The starting design was an antibody Fv modelled against a phage tail assembly protein from Chitinibacteraceae. All structures and effects were computed, by comparing predicted interfaces, and none was measured.

Target sequence: MNQDIQFPLVVTLSKPLRFGEEDITELRLREPCAGDFRVLANPQAVLASSLDLAAELAGLPSSVLDRLNTDDTEAVVRAVNPFLFWFR

Starting design: VH: QVQLVQSGAEVKKPGASVKVSCKASGYTIRDLAINWVRQATGQGLEWMGGMRPKYGLIGYAQKFQGRVTMTTNTAISTAYMELSSLRSEDTAVYYCVRIEWIQIGNALDPKLDPWGQGTLVTVSS VL: QSVLTQPPSASGTPGQRVTISCSGSSSNIGFFAVSWYQQLPGTAPKLLIYSDNKRASGVPDRFSGSKSGTSASLAIGGLQSEDEADYYCAAESLSSENPFVFGGGTRLTVL

A model of the two together, with the target as the first chain:
Amino acid sequence: MNQDIQFPLVVTLSKPLRFGEEDITELRLREPCAGDFRVLANPQAVLASSLDLAAELAGLPSSVLDRLNTDDTEAVVRAVNPFLFWFR
Amino acid sequence: QVQLVQSGAEVKKPGASVKVSCKASGYTIRDLAINWVRQATGQGLEWMGGMRPKYGLIGYAQKFQGRVTMTTNTAISTAYMELSSLRSEDTAVYYCVRIEWIQIGNALDPKLDPWGQGTLVTVSS
Amino acid sequence: QSVLTQPPSASGTPGQRVTISCSGSSSNIGFFAVSWYQQLPGTAPKLLIYSDNKRASGVPDRFSGSKSGTSASLAIGGLQSEDEADYYCAAESLSSENPFVFGGGTRLTVL
């Protein structure tokens, strides 16, 4: 359906992230369930909330996403904004 | 395919409430992101809020917090917007509209399509 | 009070090309895609352009969109009398107050 977002949402990183001994070249964001939105402690902080949600949906520690460069951070924010749009 | 049909025009007095309905056909309302946009006479478009029932998501523009309630009845594929404590400044055409997000590369880009036909709400004494 | 700034009016004669500007900031147009809506007199808005420059189904190719930095533009080539309408730009925003914002609208007159 053109209406539904297709999952997983794939965010291709311009700069790989190191996680353990692996390089992560993309984030694969699963479809959210209600529990995933509990990571949003402060919806006024759109950037931090976006990274926290993306980490949850990617199955990664949020500390891994703290190392994103600016361009990749913006891509992540744009990918999850349809779910954060509502918490403001 | 998706069509949004709204309830008819209403005349209200200041201090009253109005509840506008928006029936979706072609899809179930549960799967849609239905939003509400209003337009005062001779004025521009103003986003009021919306919901995505599939994820239990509801959001209101800060201007309307405390006065607006958006609900759905999925059994009849209908969304509702209720605005309370009406004032003359609330006289406007109220539209429901679907937001669809389209994936382009890494981004999800919104499109507002389709729009309901609009519901004129007139607030006068 | 519109977050996105559009000229309040524009005009052209049949056959001309006109453009309508939309100015925002790094938190909206500079970050998110722009869409454009046409509102014919007495009707609901209709989607024209999404994702900055993609035409909606059924929209003639004389309508085109573009974006540079924090500004966007709608161009209408081969202007026709039917194009007389109000035109609105819109974008998502990082703002905590309004996550979706419209321009103030441009009334296009075909002379």

Residues are numbered sequentially along each chain; binder residues are marked heavy or light, and all others belong to the target.

The Fv sat across the target's C-terminal helical region. In CDR-H2, heavy R52, Y55 and L57 together covered the aromatic residues F37, F83, W86 and F87, while heavy R52 and K54 formed salt bridges with target D4 and E31, respectively. CDR-H3 reached from target I5 and P82 to the strand spanning L9 to T12. Light F31 and F32 lay against target R78 and its neighbors, and CDR-L3 met N81, F85 and R88.

The first variant carried heavy Q103K in CDR-H3, where the glutamine had only grazed target Q6, L9 and V10. The change was predicted to improve binding, and the variant became the incumbent, the best design so far and the basis for further changes. The lysine lay against L9 and hydrogen-bonded to the V10 backbone, although light F31 lost its hydrogen bond to target R78. The longer side chain probably suited the strand by offering both a nonpolar stem and a donor at its tip.

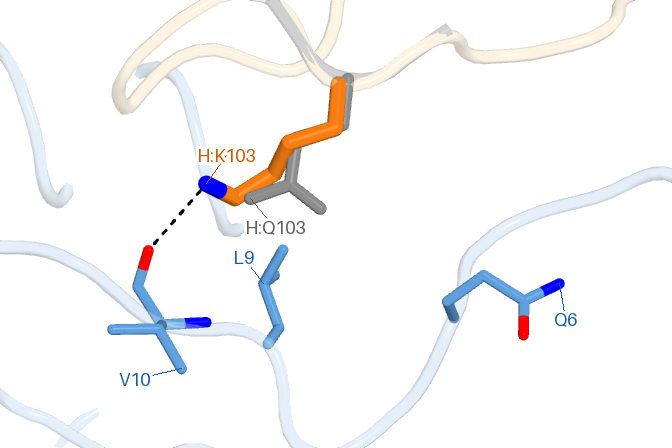
Heavy Q103K beside target Q6, L9 and V10, with the old side chain gray, the new one orange and target residues blue. The close-ups each come from a single predicted structure, whose polar contacts are dashed; the text counts only contacts that most of the models share.

Heavy L57N replaced a CDR-H2 leucine that rested against target F37, W86 and F87. Predicted binding was reduced, and the leucine was kept. Asparagine still reached W86 and F87 and added a hydrogen bond to the F83 backbone, but lost F37. One polar bond apparently did not repay the loss of hydrophobic surface within an aromatic cluster.

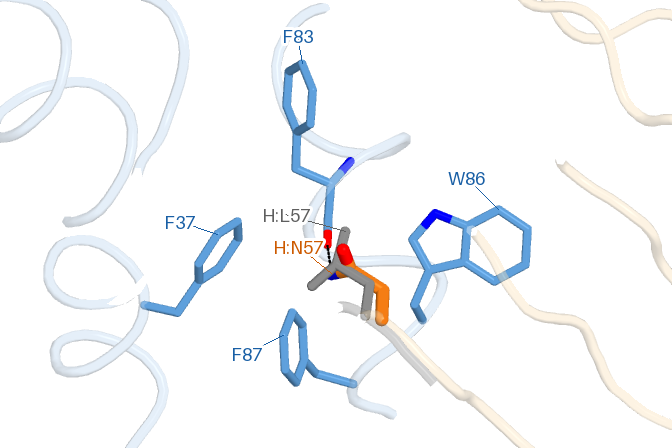
Heavy L57N among target F37, F83, W86 and F87.

Heavy W101Y in CDR-H3 was paired with light F100V in CDR-L3. The tryptophan had contacted target I5, P82 and F85, and the phenylalanine had only brushed F85. The calculation favored the pair, and both changes were carried forward. Tyrosine retained I5 and P82 and gained a backbone hydrogen bond to target D4, whereas valine made no lasting contact. Contact with F85 from these positions thus seemed dispensable, but neither change could be credited separately.

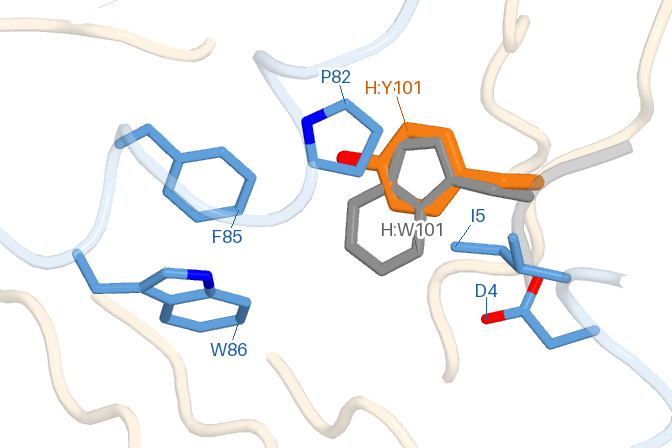
Heavy W101Y with target D4, I5, P82, F85 and W86.

Heavy Y101P then replaced that tyrosine, which touched target D4, I5 and P82. It was predicted to weaken binding greatly and was discarded. Proline still met I5 and P82, but the D4 hydrogen bond vanished, the Fv shifted and light F31 no longer packed against target R78. Proline lacks an amide hydrogen and restricts the backbone, so it may have distorted the loop as well as removing the aromatic ring.

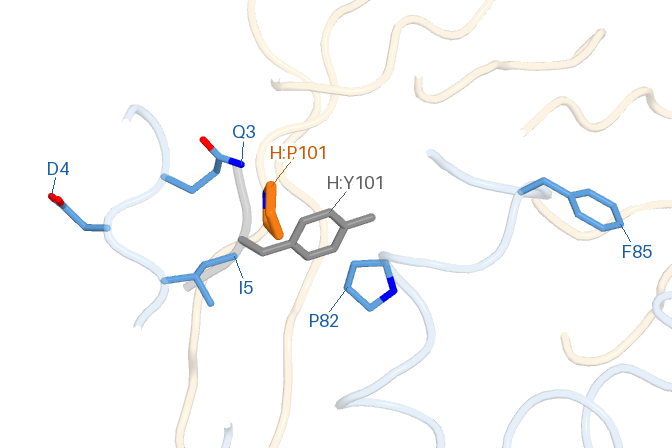
Heavy Y101P with target Q3, D4, I5, P82 and F85.

Heavy N106T altered a CDR-H3 asparagine that contacted target V11 and A75 and hydrogen-bonded to the T12 backbone. The calculation disfavored it, and the incumbent stood. Threonine held only V11, and heavy K103 also lost its bond to target V10. The shorter, branched side chain probably could not bring a polar group to the strand backbone.

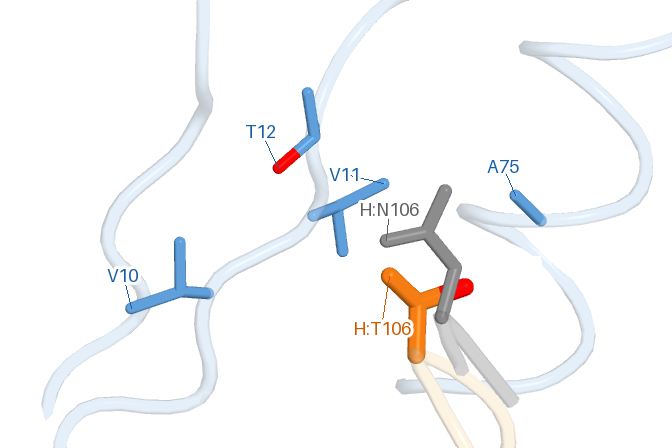
Heavy N106T near target V10, V11, T12 and A75.

Heavy N106G removed the same side chain from its place against target V11, T12 and A75. This was predicted to impair binding and was not adopted. Glycine kept only a faint contact with A75. Together, the two replacements suggested that asparagine had the length and the amide group needed to bridge the target's strand and helix.

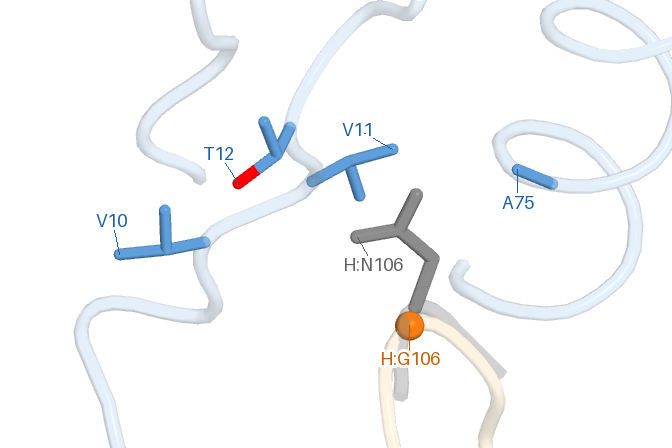
Heavy N106G near target V10, V11, T12 and A75.

The next variant combined heavy K103N with light S93T. The lysine had engaged target L9 and V10, and the CDR-L3 serine had made a backbone hydrogen bond to target R88. Predicted binding was reduced, so neither change was kept. Threonine preserved the R88 bond, while asparagine scarcely reached L9 and lost V10. The looser hold on the strand was the likelier cause, although the changes were not separated.

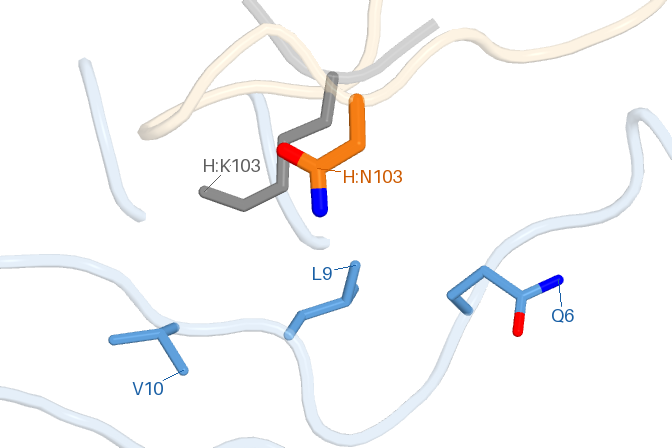
Heavy K103N beside target Q6, L9 and V10.

Heavy Y101N was introduced with light L94Y in CDR-L3. The original tyrosine had met target D4, I5 and P82, and the leucine had lightly touched V46 and V77. The pair was strongly disfavored by the calculation and was dropped. Asparagine kept all three partners and added a hydrogen bond to D4, and light Y94 settled against target V46, so the local contacts did not explain the result. Losses elsewhere, of heavy W47 on target F85 and heavy L57 on target W86, may have contributed.

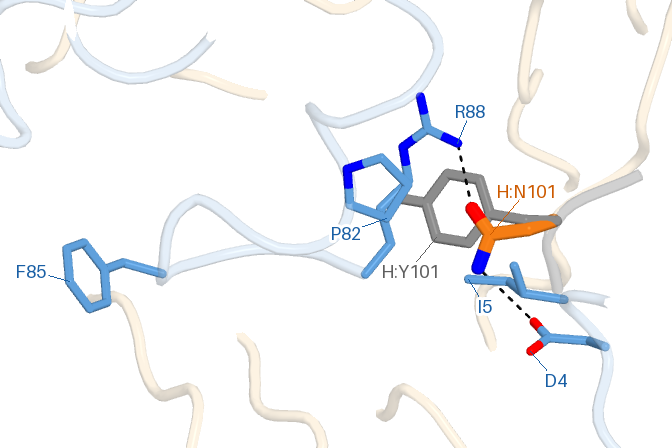
Heavy Y101N with target D4, I5, P82, F85 and R88.

Heavy N35R in CDR-H1 accompanied heavy L57S. The asparagine had only skimmed target F85, whereas the leucine in the incumbent contacted F37, F83, W86 and F87. Predicted binding was sharply reduced, and the incumbent was retained. Arginine remained marginal, serine held only W86, and heavy Y55 came away from target P32 and F83. The result agreed with a need for hydrophobic bulk at heavy position 57, though a cost from the arginine could not be excluded.

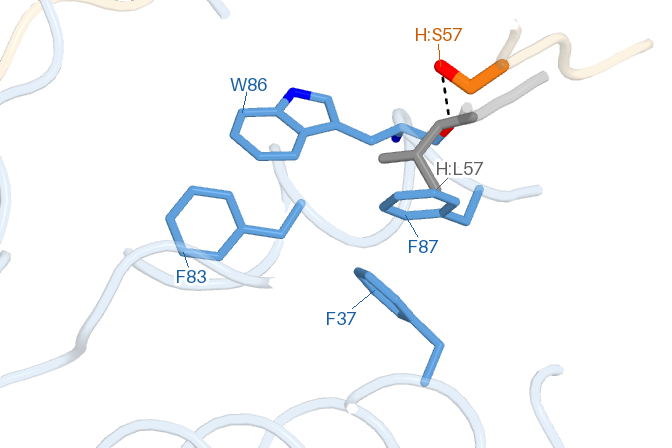
Heavy L57S among target F37, F83, W86 and F87.

Two CDR-H2 changes, heavy K54F and heavy I58Y, were made together. The lysine had formed a salt bridge with target E31, and the isoleucine had just reached W86. The variant was predicted to impair binding severely and was set aside. Phenylalanine found no stable partner, and tyrosine only grazed W86 and R88. Heavy Y55 also lost packing against target E31 and F83, and heavy L57 against F37. Removing the charge pair may have loosened the loop, but the added tyrosine could also have disturbed it.

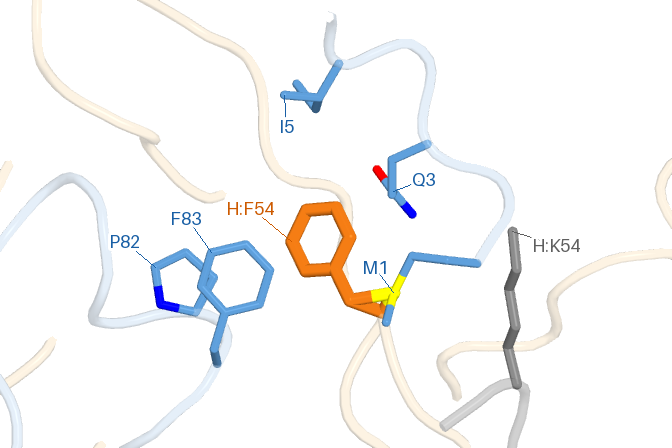
Heavy K54F, with the old binder laid onto the new pose, and target M1, Q3, I5, P82 and F83.

Heavy R52W exchanged a CDR-H2 arginine that formed a salt bridge with target D4 and leaned on W86. It was predicted to strengthen binding greatly, and the variant became the incumbent. Tryptophan gave up the salt bridge but contacted I5, F83 and W86. In CDR-H3, heavy K103 gained packing against target V10, and heavy L108 formed a hydrogen bond between its backbone and that of target R78. The broad indole ring probably matched this largely nonpolar site better than a charged group had.

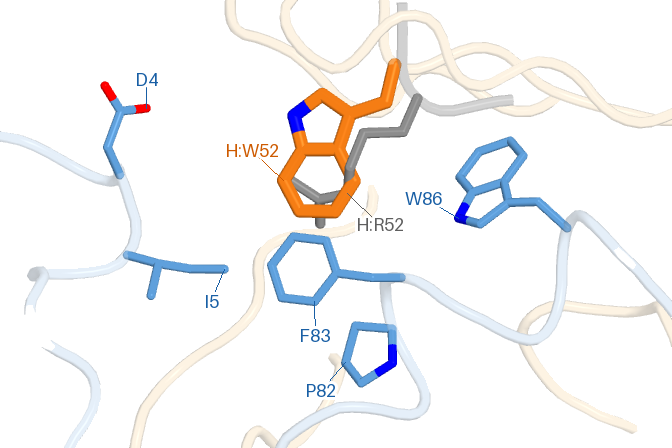
Heavy R52W with target D4, I5, P82, F83 and W86.

Heavy R98K changed an arginine at the base of CDR-H3 that had only a glancing contact with target Q3. Predicted binding was essentially unchanged, and the arginine stayed. Lysine made no persistent contact, consistent with a peripheral position where either basic residue would serve.

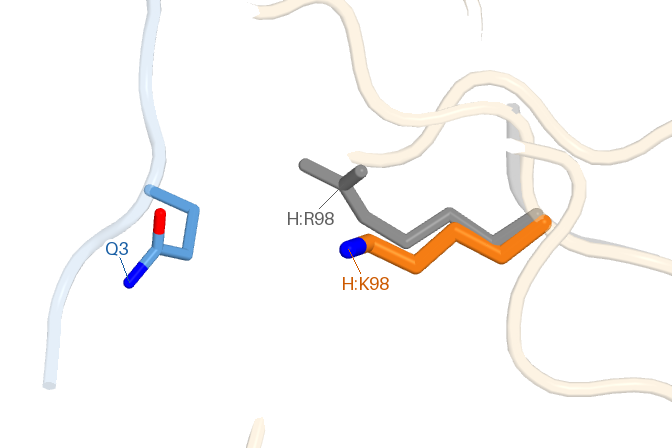
Heavy R98K near target Q3.

Heavy Y55E replaced the CDR-H2 tyrosine that hydrogen-bonded to target E31 and lay against E31, P32 and F83. The calculation strongly disfavored the change, and it was rejected. Glutamate retained just a trace of contact with P32, the Fv moved, and heavy L57 lost target F83. Loss of the ring was a likely cause, perhaps compounded by placing a negative charge near E31.

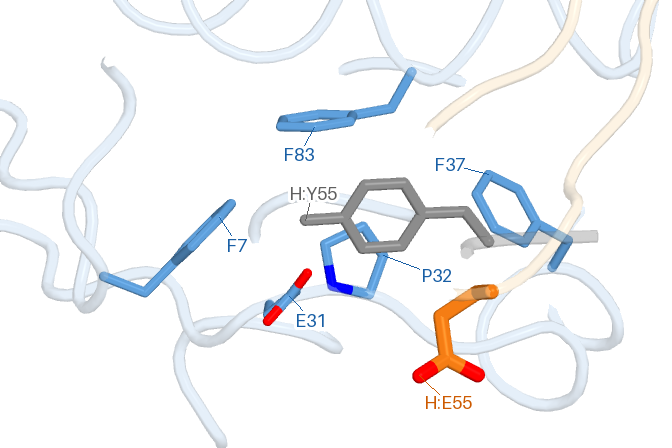
Heavy Y55E with target F7, E31, P32, F37 and F83.

Heavy R98K recurred, now with light N98S in CDR-L3. The original residues had made marginal contacts with target Q3 and F85, respectively. Predicted binding stayed about level, and neither change was adopted. Lysine again had no steady partner, and serine only brushed F85, suggesting that both positions contributed little directly.

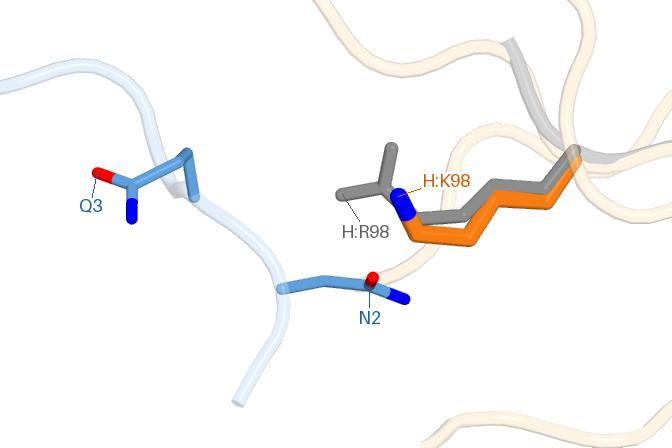
Heavy R98K near target N2 and Q3.

Light L94R put a charge in place of a CDR-L3 leucine lying at the fringe of target V46, V77 and R88. The calculation showed no clear preference, so the incumbent remained. Arginine touched V46 and R88 only lightly. Heavy-chain contacts with target W86 were gained while light-chain contacts with R88 were lost, and these may have offset each other.

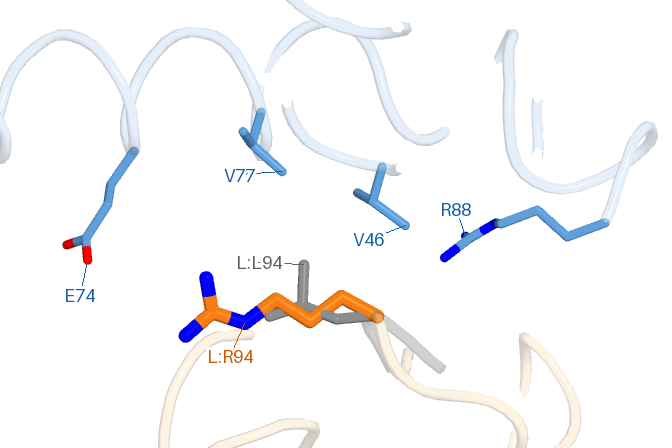
Light L94R with target V46, E74, V77 and R88.

Heavy Y55K substituted a basic residue for the tyrosine that spanned target E31, P32 and F83. It was predicted to weaken binding markedly and was not kept. The new lysine formed a salt bridge with E31, but heavy K54 lost its own, the ring's packing disappeared, and heavy W52 lost target F83. Because both charges fared poorly here, the tyrosine's value probably lay largely in its aromatic ring.

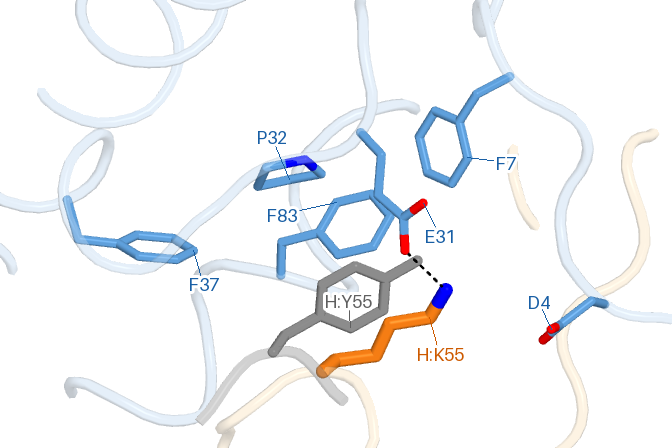
Heavy Y55K with target D4, F7, E31, P32, F37 and F83.

Heavy D31L replaced a CDR-H1 aspartate that sat close to the like-charged target D4. Predicted binding was about the same, and the aspartate was retained. Leucine hardly touched D4, while heavy Y27 gained a hydrogen bond to it. Any repulsion between the two acids had apparently cost little.

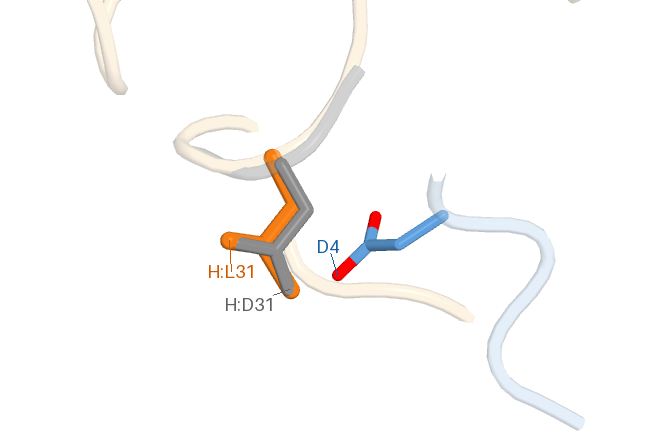
Heavy D31L near target D4.

The best design overall carried heavy R52W, W101Y and Q103K together with light F100V. Its predicted binding was greatly improved over the start, and its interface was modelled with confidence.

Final design: VH: QVQLVQSGAEVKKPGASVKVSCKASGYTIRDLAINWVRQATGQGLEWMGGMWPKYGLIGYAQKFQGRVTMTTNTAISTAYMELSSLRSEDTAVYYCVRIEYIKIGNALDPKLDPWGQGTLVTVSS VL: QSVLTQPPSASGTPGQRVTISCSGSSSNIGFFAVSWYQQLPGTAPKLLIYSDNKRASGVPDRFSGSKSGTSASLAIGGLQSEDEADYYCAAESLSSENPVVFGGGTRLTVL

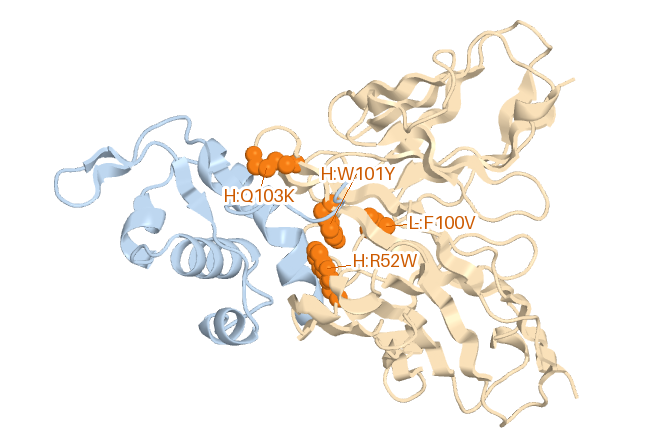
The final complex, with the target pale blue, the binder pale orange and side chains that differ from the start as orange spheres.

Overall, the predictions favored large nonpolar side chains over the target's F37, F83, W86 and F87: tryptophan at heavy 52, tyrosine at heavy 55 and leucine at heavy 57. Beside them, heavy K54 supplied a positive charge for target D4 and E31. Along the L9 to T12 strand, they favored side chains able to hydrogen-bond to the backbone, namely lysine at heavy 103 and asparagine at heavy 106. Tyrosine at heavy 101, favored jointly with valine at light 100, covered target I5 and P82. Heavy L108 and light F31 and F32 held the helix around target R78 but were never varied.

The changes to avoid, according to the calculation, were polar replacements for heavy L57, either charge at heavy 55, proline at heavy 101 and shorter residues at heavy 106. Replacing heavy K54 or K103 was also disfavored, though only in paired changes. The substitutions tried at heavy 31 and 98 and light 98, and arginine at light 94, made little predicted difference. A new hydrogen bond or salt bridge did not make up for lost packing against the aromatic cluster.